# Editing a minibinder against 7,8-dihydroneopterin aldolase

The target is 7,8-dihydroneopterin aldolase from Lactobacillales.

Target sequence: MYCIKINNMKFHSHIGKYAEEKKMGQNLEIDLRVEMNKFVVTDKIEDTISYSQFYEIISEIVSNSRVDLIETLAQKIIFEIKKVDEKKIIDVIVNVRKLSVPIDGIFDNVEVEMRGR

Starting binder: QFQNPNTRNLYEQYQYYKRPNERERAAGEGSEEELERDRRYIERLRDLIPRLARKHRRLMRALRQQ

Predicted structure:
């Protein structure tokens, strides 16, 4: 078994419940971890899953989504990533970070982690 | 000016939201409820950001004294 990770993908999204957030957008950071069910030993591109395919799926979802909650975004990413190869993909973990959180406290961001088996 | 990343991002968001955008306003966007919700959010940021800046300074002073 091995996993494919894409760390700290940066997007400008139009996700959020406020009208200004949907118009202006906000910056998000996303981590992806895909756990695969077997070790790949061949040096053939057709025998592996391309991590650029995962990035393109996530980029498309983030660009087109107008949901209120980042939890909903994470669910959608998990569903579409698993469809890439339902036989080889065991588990998908997505972290979505909001970088502008209006809470009276000192922290760098708020992150939602979602696992879809 | 803001050292904390979340506070800096909130400040930038506030600066954008507080400005009238004549094209967006001319497009007649949002119901009265949505416009009022947005006004409250902007006011929340205006009040919150100075508190965060003061809180960050106090925390950094306390950590340096340990």
């Amino acid at each position: 078994m091995y996993c494919i990770k894409i760390n700290n993908m940066k997007f400008h999204s139009h996700i959020g419940k406020y009208a200004e957030e949907k118009k202006m957008g906000q910056n998000l950071e996303i981590d992806l971890r895909v756990e695969m069910n077997k070790f790949v030993v061949t040096d053939k591109i057709e025998d592996t899953i391309s991590y650029s395919q995962f990035y393109e799926i996530i980029s498309e979802i983030v660009s087109n989504s107008r949901v209120d909650l980042i939890e909903t975004l994470a669910q959608k990413i998990i569903f579409e990533i698993k469809k890439v190869d339902e036989k080889k993909i065991i588990d998908v973990i997505v972290n979505v970070r909001k970088l502008s959180v209006p809470i009276d406290g000192i922290f760098d961001n708020v992150e939602v982690e979602m696992r879809g088996r | 000016q803001f050292q904390n990343p979340n506070t800096r991002n909130l400040y930038e968001q506030y600066q954008y939201y507080k400005r009238p955008n004549e094209r967006e306003r001319a497009a007649g966007e949002g119901s009265e409820e949505e416009l009022e919700r947005d006004r409250r959010y902007i006011e929340r940021l205006r009040d919150l950001i100075p508190r965060l800046a003061r809180k960050h300074r106090r925390l950094m002073r306390a950590l340096r004294q340990q």

All structures and binding effects described here are computed predictions, not laboratory measurements.

## Step 1: Arg44 to Met, Leu45 to Val, His56 to Val

In the binder's second helix, Arg44 rests on target Pro102 and hydrogen-bonds to its backbone, Leu45 grazes that proline, and His56 touches target Ile106. Predicted affinity falls sharply with these edits, so the starting design remains the incumbent, the best so far. The variant cannot be placed confidently on the target, leaving no contacts to show which edit is responsible.

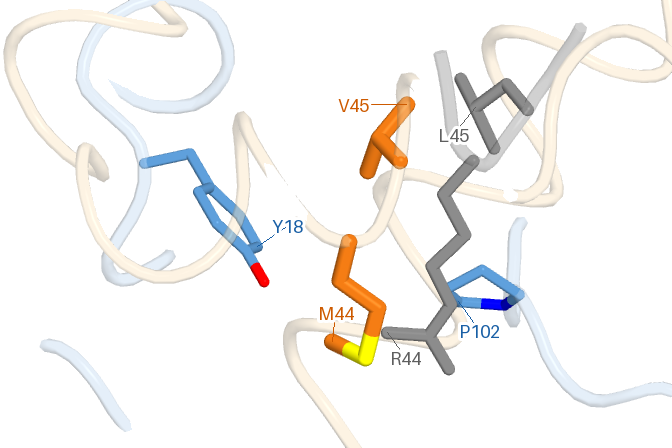
Arg44 to Met and Leu45 to Val, overlaid on the earlier pose near target Tyr18 and Pro102, with old side chains gray, new ones orange and target residues blue. Here and below, any dashes link polar atoms that lie close in one sampled model; the text counts only contacts that most of the models share.

## Step 2: Pro50 to Lys

Binder Pro50 sits in helix 2 without lasting target contact. With lysine in place, the binder is predicted to bind better and becomes the incumbent. Lys50 also stays clear of the target, but contacts shift elsewhere, with binder Gln13 gaining a hydrogen bond to target Ser100. Proline disrupts helical hydrogen bonding, so removing it probably helps through the binder's shape.

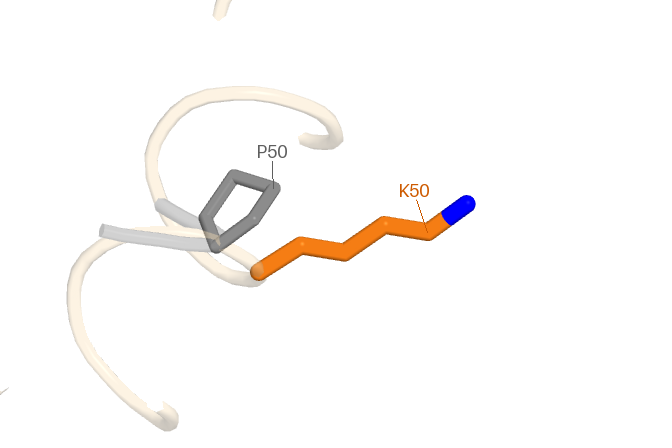
Pro50 to Lys, with no target residue close enough to draw.

## Step 3: Pro5 to Ala, Pro20 to Tyr, Asp47 to Arg

Binder Pro5, in helix 1, touches target Asp108, while Pro20 in that helix and Asp47 in helix 2 have no steady partner. Engineered into the incumbent, these edits tighten predicted binding and are kept.

Ala5 has the backbone NH that proline lacks, and its backbone now hydrogen-bonds to target Asp108. Tyr20 lies against target Lys23 and Met24, and binder Glu24 gains a salt bridge to that lysine. Any of these could contribute.

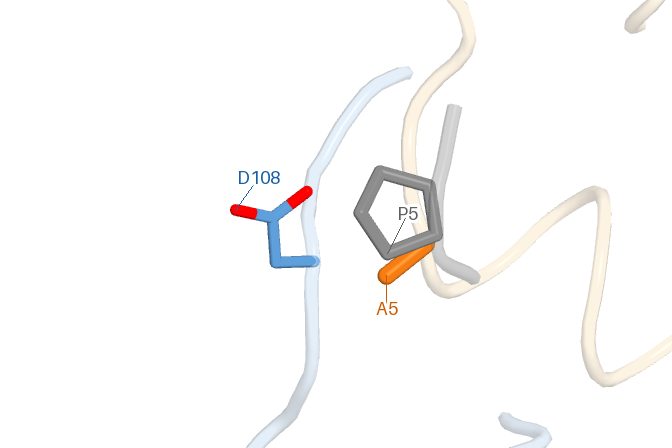
Pro5 to Ala beside target Asp108.

## Step 4: Asn4 to Tyr, Tyr20 to Trp, Leu48 to His

Asn4, in the binder's opening loop, currently touches target Ile106. Tyr20 covers target Lys23 and Met24, and Leu48 in helix 2 spans target Pro102, Ile103 and Asp104. Following these edits, the modelled complex shows impaired binding, and the incumbent stays.

Tyr4 and Trp20 keep the same partners, but His48 reaches only the proline. A polar ring may fit this loop less well than leucine, though that edit is not isolated.

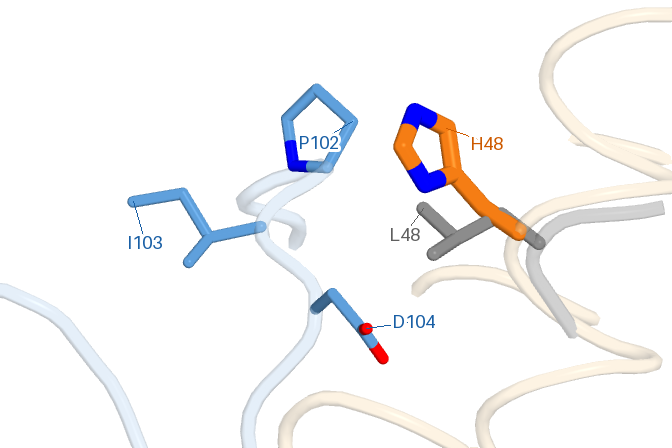
Leu48 to His with target Pro102, Ile103 and Asp104.

## Step 5: Asn6 to Glu, Lys55 to Thr

Binder Asn6, in helix 1, nestles against target Val101, Phe107 and Asp108 and hydrogen-bonds to their backbone. Lys55, in helix 2, touches target Ile106 and holds target Asp104 by a salt bridge and a hydrogen bond. With both edits, binding is expected to be poorer, so they are dropped.

Glu6 preserves the backbone bonds, while Thr55 loses both links to the aspartate. That loss may be the cost, as may a new negative charge beside target Asp108.

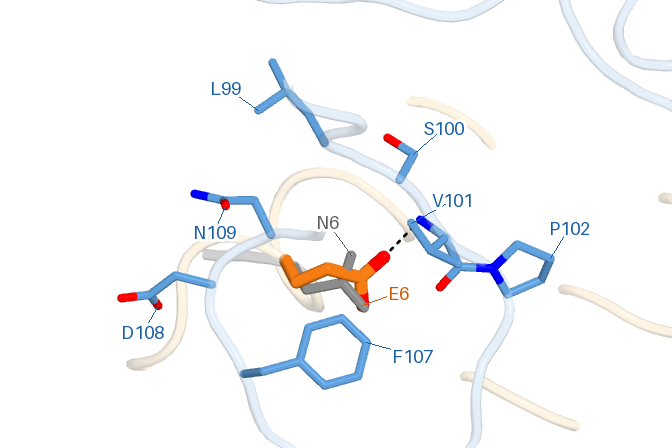
Asn6 to Glu among target Leu99, Ser100, Val101, Pro102, Phe107, Asp108 and Asn109.

## Step 6: Thr7 to Ile, Arg44 to Phe

Neither binder Thr7, in helix 1, nor Arg44 holds a steady target contact at this point. Predicted affinity increases relative to the incumbent, and both edits carry forward. Phe44 settles against target Pro102, and Ile7 brushes target Ile106. Aromatic rings pair well with proline, a plausible source of the gain, although the edits cannot be separated.

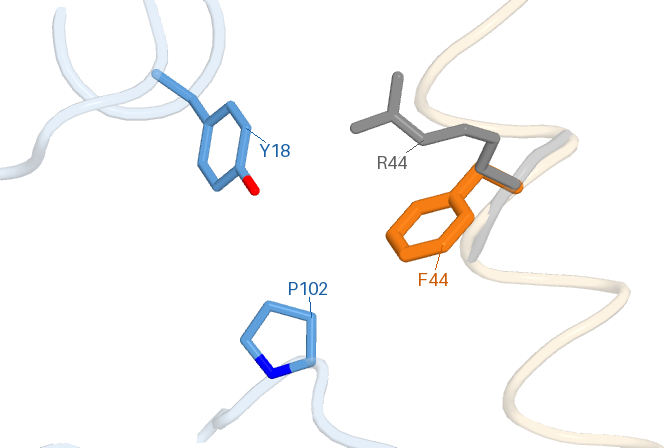
Arg44 to Phe near target Tyr18 and Pro102.

## Step 7: Leu45 to Phe, Leu48 to Pro

Binder Leu45 skims target Pro102, while Leu48 leans on target Pro102 and Asp104. With these edits in place, the binder is predicted to bind far worse, and neither is kept.

Phe45 reaches target Ser100 and Pro102, but Pro48 loses the aspartate and binder Asn6 loses part of its grip. A mid-helix proline probably distorts the binder, and the bulkier Phe45 may also displace it.

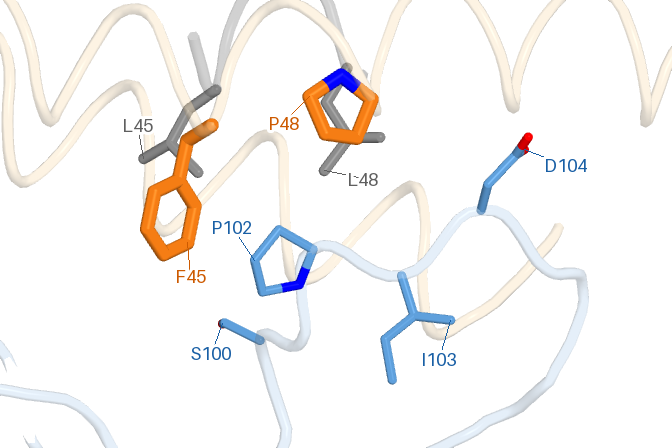
Leu48 to Pro and Leu45 to Phe with target Ser100, Pro102, Ile103 and Asp104.

## Step 8: Leu45 to Ser

Binder Leu45, with its glancing contact on target Pro102, now changes alone. The edit roughly preserves predicted binding, and the incumbent stays. Ser45 has no lasting target contact, suggesting that the leucine adds little to the interface.

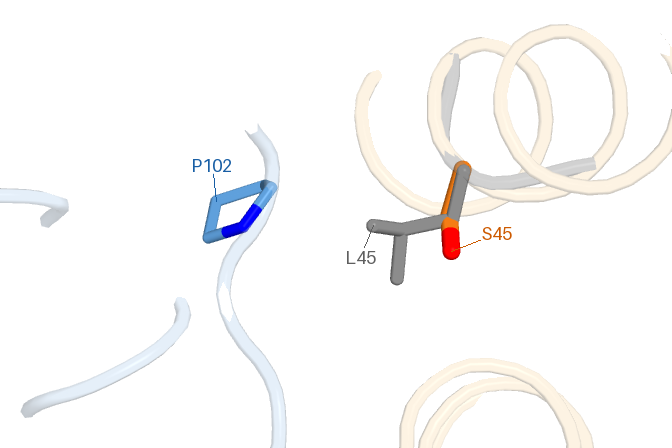
Leu45 to Ser near target Pro102.

## Step 9: Tyr16 to Leu, Tyr20 to His, Leu59 to Phe

In binder helix 1, Tyr16 touches target His12 and Met24, and Tyr20 touches target Lys23 and Met24. Leu59, late in helix 2, meets target Ile106. After these edits, the complex shows weaker computed binding, and the variant is set aside.

Leu16 hardly reaches its partners, His20 keeps only the methionine, and Phe59 has no steady contact. Thinner packing at both ends of the interface is the likely cause.

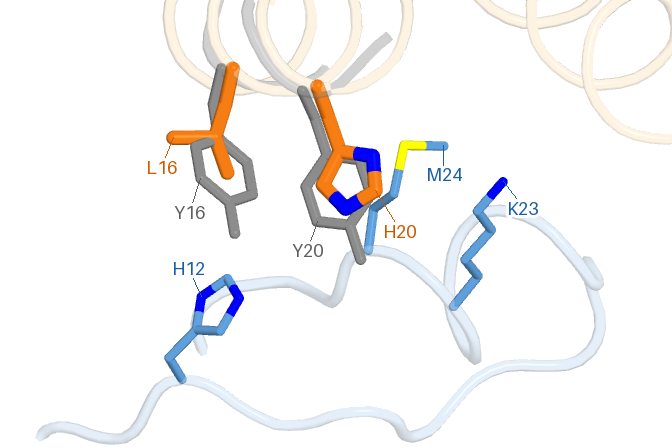
Tyr20 to His and Tyr16 to Leu with target His12, Lys23 and Met24.

## Step 10: Ala5 to Pro, Ala53 to Ile

Binder Ala5 rests on target Asp108, and Ala53 in helix 2 has no regular partner. If both edits are made, binding is expected to be comparable, so the incumbent stands. Pro5 keeps the same contact, hinting that alanine here is dispensable, at least in this background.

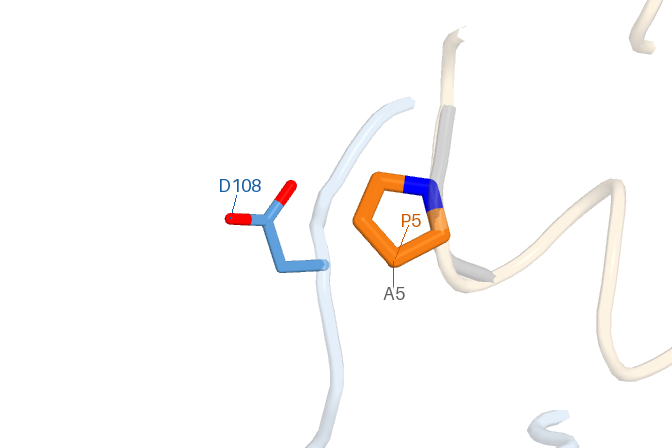
Ala5 to Pro beside target Asp108.

## Step 11: Asn4 to His, Tyr16 to Ile

Binder Asn4 now hydrogen-bonds to the backbone of target Phe107, and Tyr16 lies on target His12 and Met24. Predicted affinity drops steeply against the incumbent, which is retained.

His4 touches target Ile106 instead of making the hydrogen bond, and Ile16 loses both partners. Binder Leu10 and His56 also shed contacts, so the effect seems to spread beyond the edited sites.

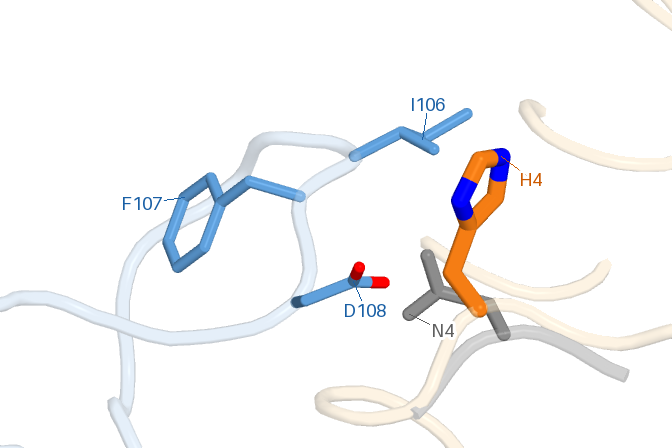
Asn4 to His with target Ile106, Phe107 and Asp108.

## Step 12: Asn6 to Thr, Glu34 to Val, Arg37 to Asn

Binder Asn6 bonds to the backbone of target Val101 and Asp108. In helix 2, Glu34 forms a salt bridge with target Lys23, and Arg37 forms one with target Glu20. Carrying these edits, the binder is predicted to bind much worse and is discarded.

Thr6 bonds to the backbone of target Phe107 and Asp108 but lets go of target Val101. Val34 and Asn37, both uncharged, lose the salt bridges. Losses in either region could explain the drop.

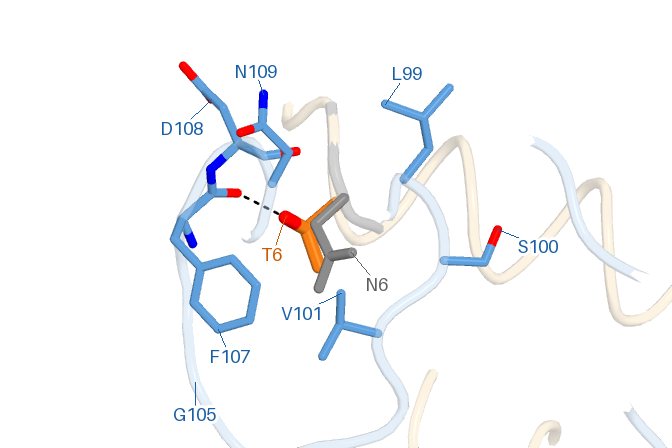
Asn6 to Thr among target Leu99, Ser100, Val101, Gly105, Phe107, Asp108 and Asn109.

## Step 13: Asn4 to Leu, Asp38 to Ser, Leu52 to Met

Binder Asn4 bonds to target Phe107. In helix 2, Asp38 pairs with target Lys23 and touches target Met24, while Leu52 covers target Asp104 and Gly105. Built into the incumbent, these edits greatly loosen modelled binding and are not kept.

Leu4 loses its partner, Ser38 loses the salt bridge, and Met52 keeps only the aspartate. The missing polar links probably outweigh any relief from removing a negative charge near target Glu20.

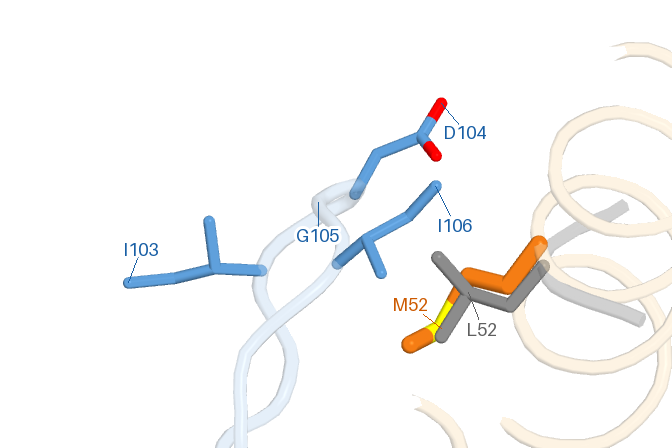
Leu52 to Met with target Ile103, Asp104, Gly105 and Ile106.

## Step 14: Tyr20 to Phe, Glu34 to Asp

Binder Tyr20 contacts target Lys23 and Met24, and Glu34 bridges to that lysine. Following these edits, predicted binding is essentially unchanged, and the incumbent remains.

Phe20 still covers target Met24, while the shorter Asp34 scarcely reaches the lysine. Neither the tyrosine hydroxyl nor this salt bridge appears essential, which points suspicion in step 12 toward binder positions 6 and 37.

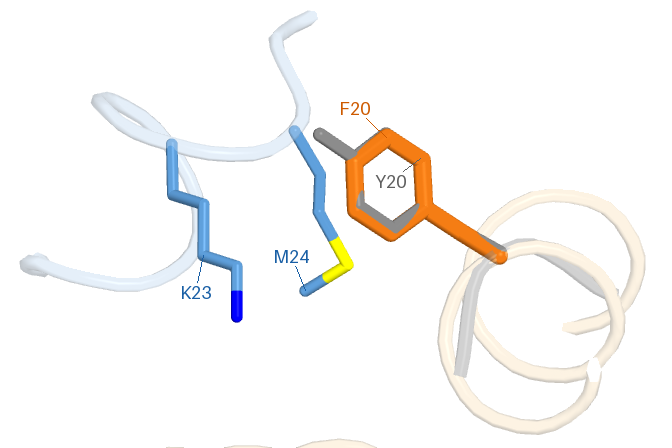
Tyr20 to Phe beside target Lys23 and Met24.

## Step 15: Leu10 to Trp

Binder Leu10, in helix 1, sits against target Ser100, Val101 and Pro102. With tryptophan here, binding is expected to be far poorer, so leucine stays.

Trp10 keeps those contacts and adds a hydrogen bond to the backbone of target Val101. However, binder Asn6 loses its bonds to target Val101 and Asp108. The large ring probably crowds its neighbor out of position, so a locally richer contact costs more than it brings.

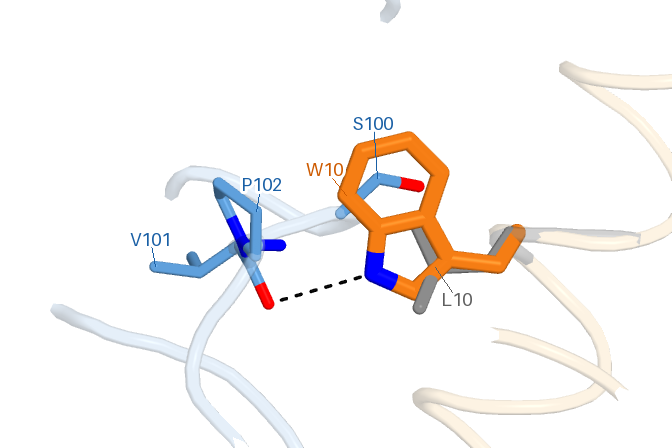
Leu10 to Trp with target Ser100, Val101 and Pro102.

## Step 16: Asn4 to Met, Asp38 to Thr, Tyr41 to Lys

Binder Asn4 bonds to target Phe107, Asp38 engages target Lys23 and Met24, and Tyr41 in helix 2 lies against target Glu20. Predicted affinity decreases greatly, and the incumbent is unchanged. No reliable bound structure emerges to explain why, though positions 4 and 38 also change together in the large loss at step 13.

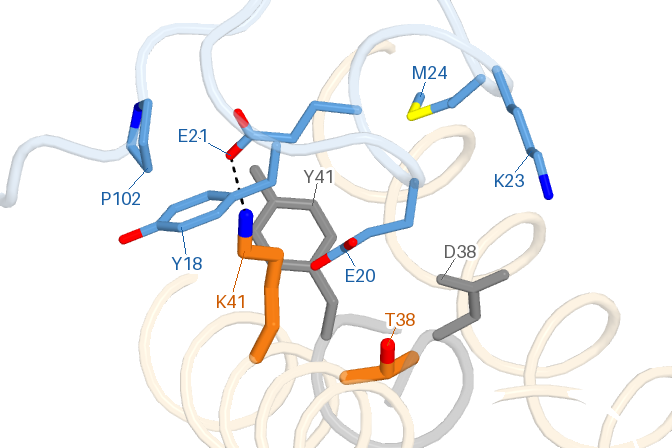
Asp38 to Thr and Tyr41 to Lys with target Tyr18, Glu20, Glu21, Lys23, Met24 and Pro102.

## What the predictions favor

The best design comes from step 6. It carries Pro5 to Ala, Thr7 to Ile, Pro20 to Tyr, Arg44 to Phe, Asp47 to Arg and Pro50 to Lys. Its interface is confidently modelled, and it is predicted to bind far better than the start.

Final binder: QFQNANIRNLYEQYQYYKRYNERERAAGEGSEEELERDRRYIEFLRRLIKRLARKHRRLMRALRQQ

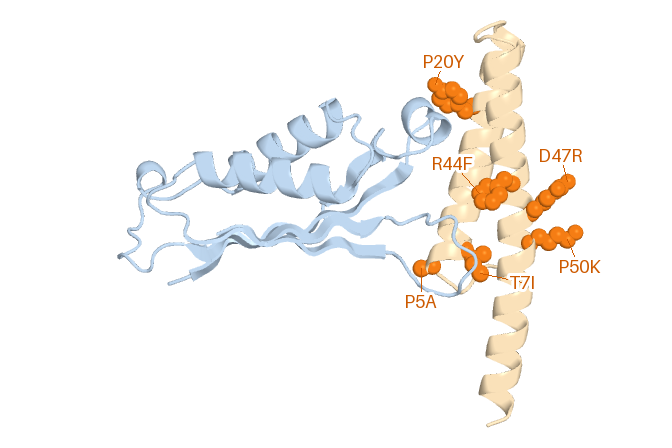
The final complex, with the target pale blue, the binder pale orange and side chains that differ from the start as orange spheres.

Along the target loop from Leu99 to Asp108, the predictions favor compact polar side chains that bond to backbone, namely binder Asn4 and Asn6, beside a modestly sized Leu10. They also favor hydrophobic Phe44 and Leu48 over target Pro102, and the best design sets positive Arg51 and Lys55 against target Asp104.

Around target Lys23 and Met24, they favor aromatic rings at binder positions 16 and 20, with Tyr or Phe serving at 20. Binder Asp38 complements target Lys23, and binder Arg37 complements target Glu20. Binder positions 5, 34, 45 and 53 tolerate some change.

Most of these preferences are inferred from combined edits. The firmest, each isolated by a single edit, are to avoid a helix-breaking proline at binder position 50 and the bulk of tryptophan at position 10.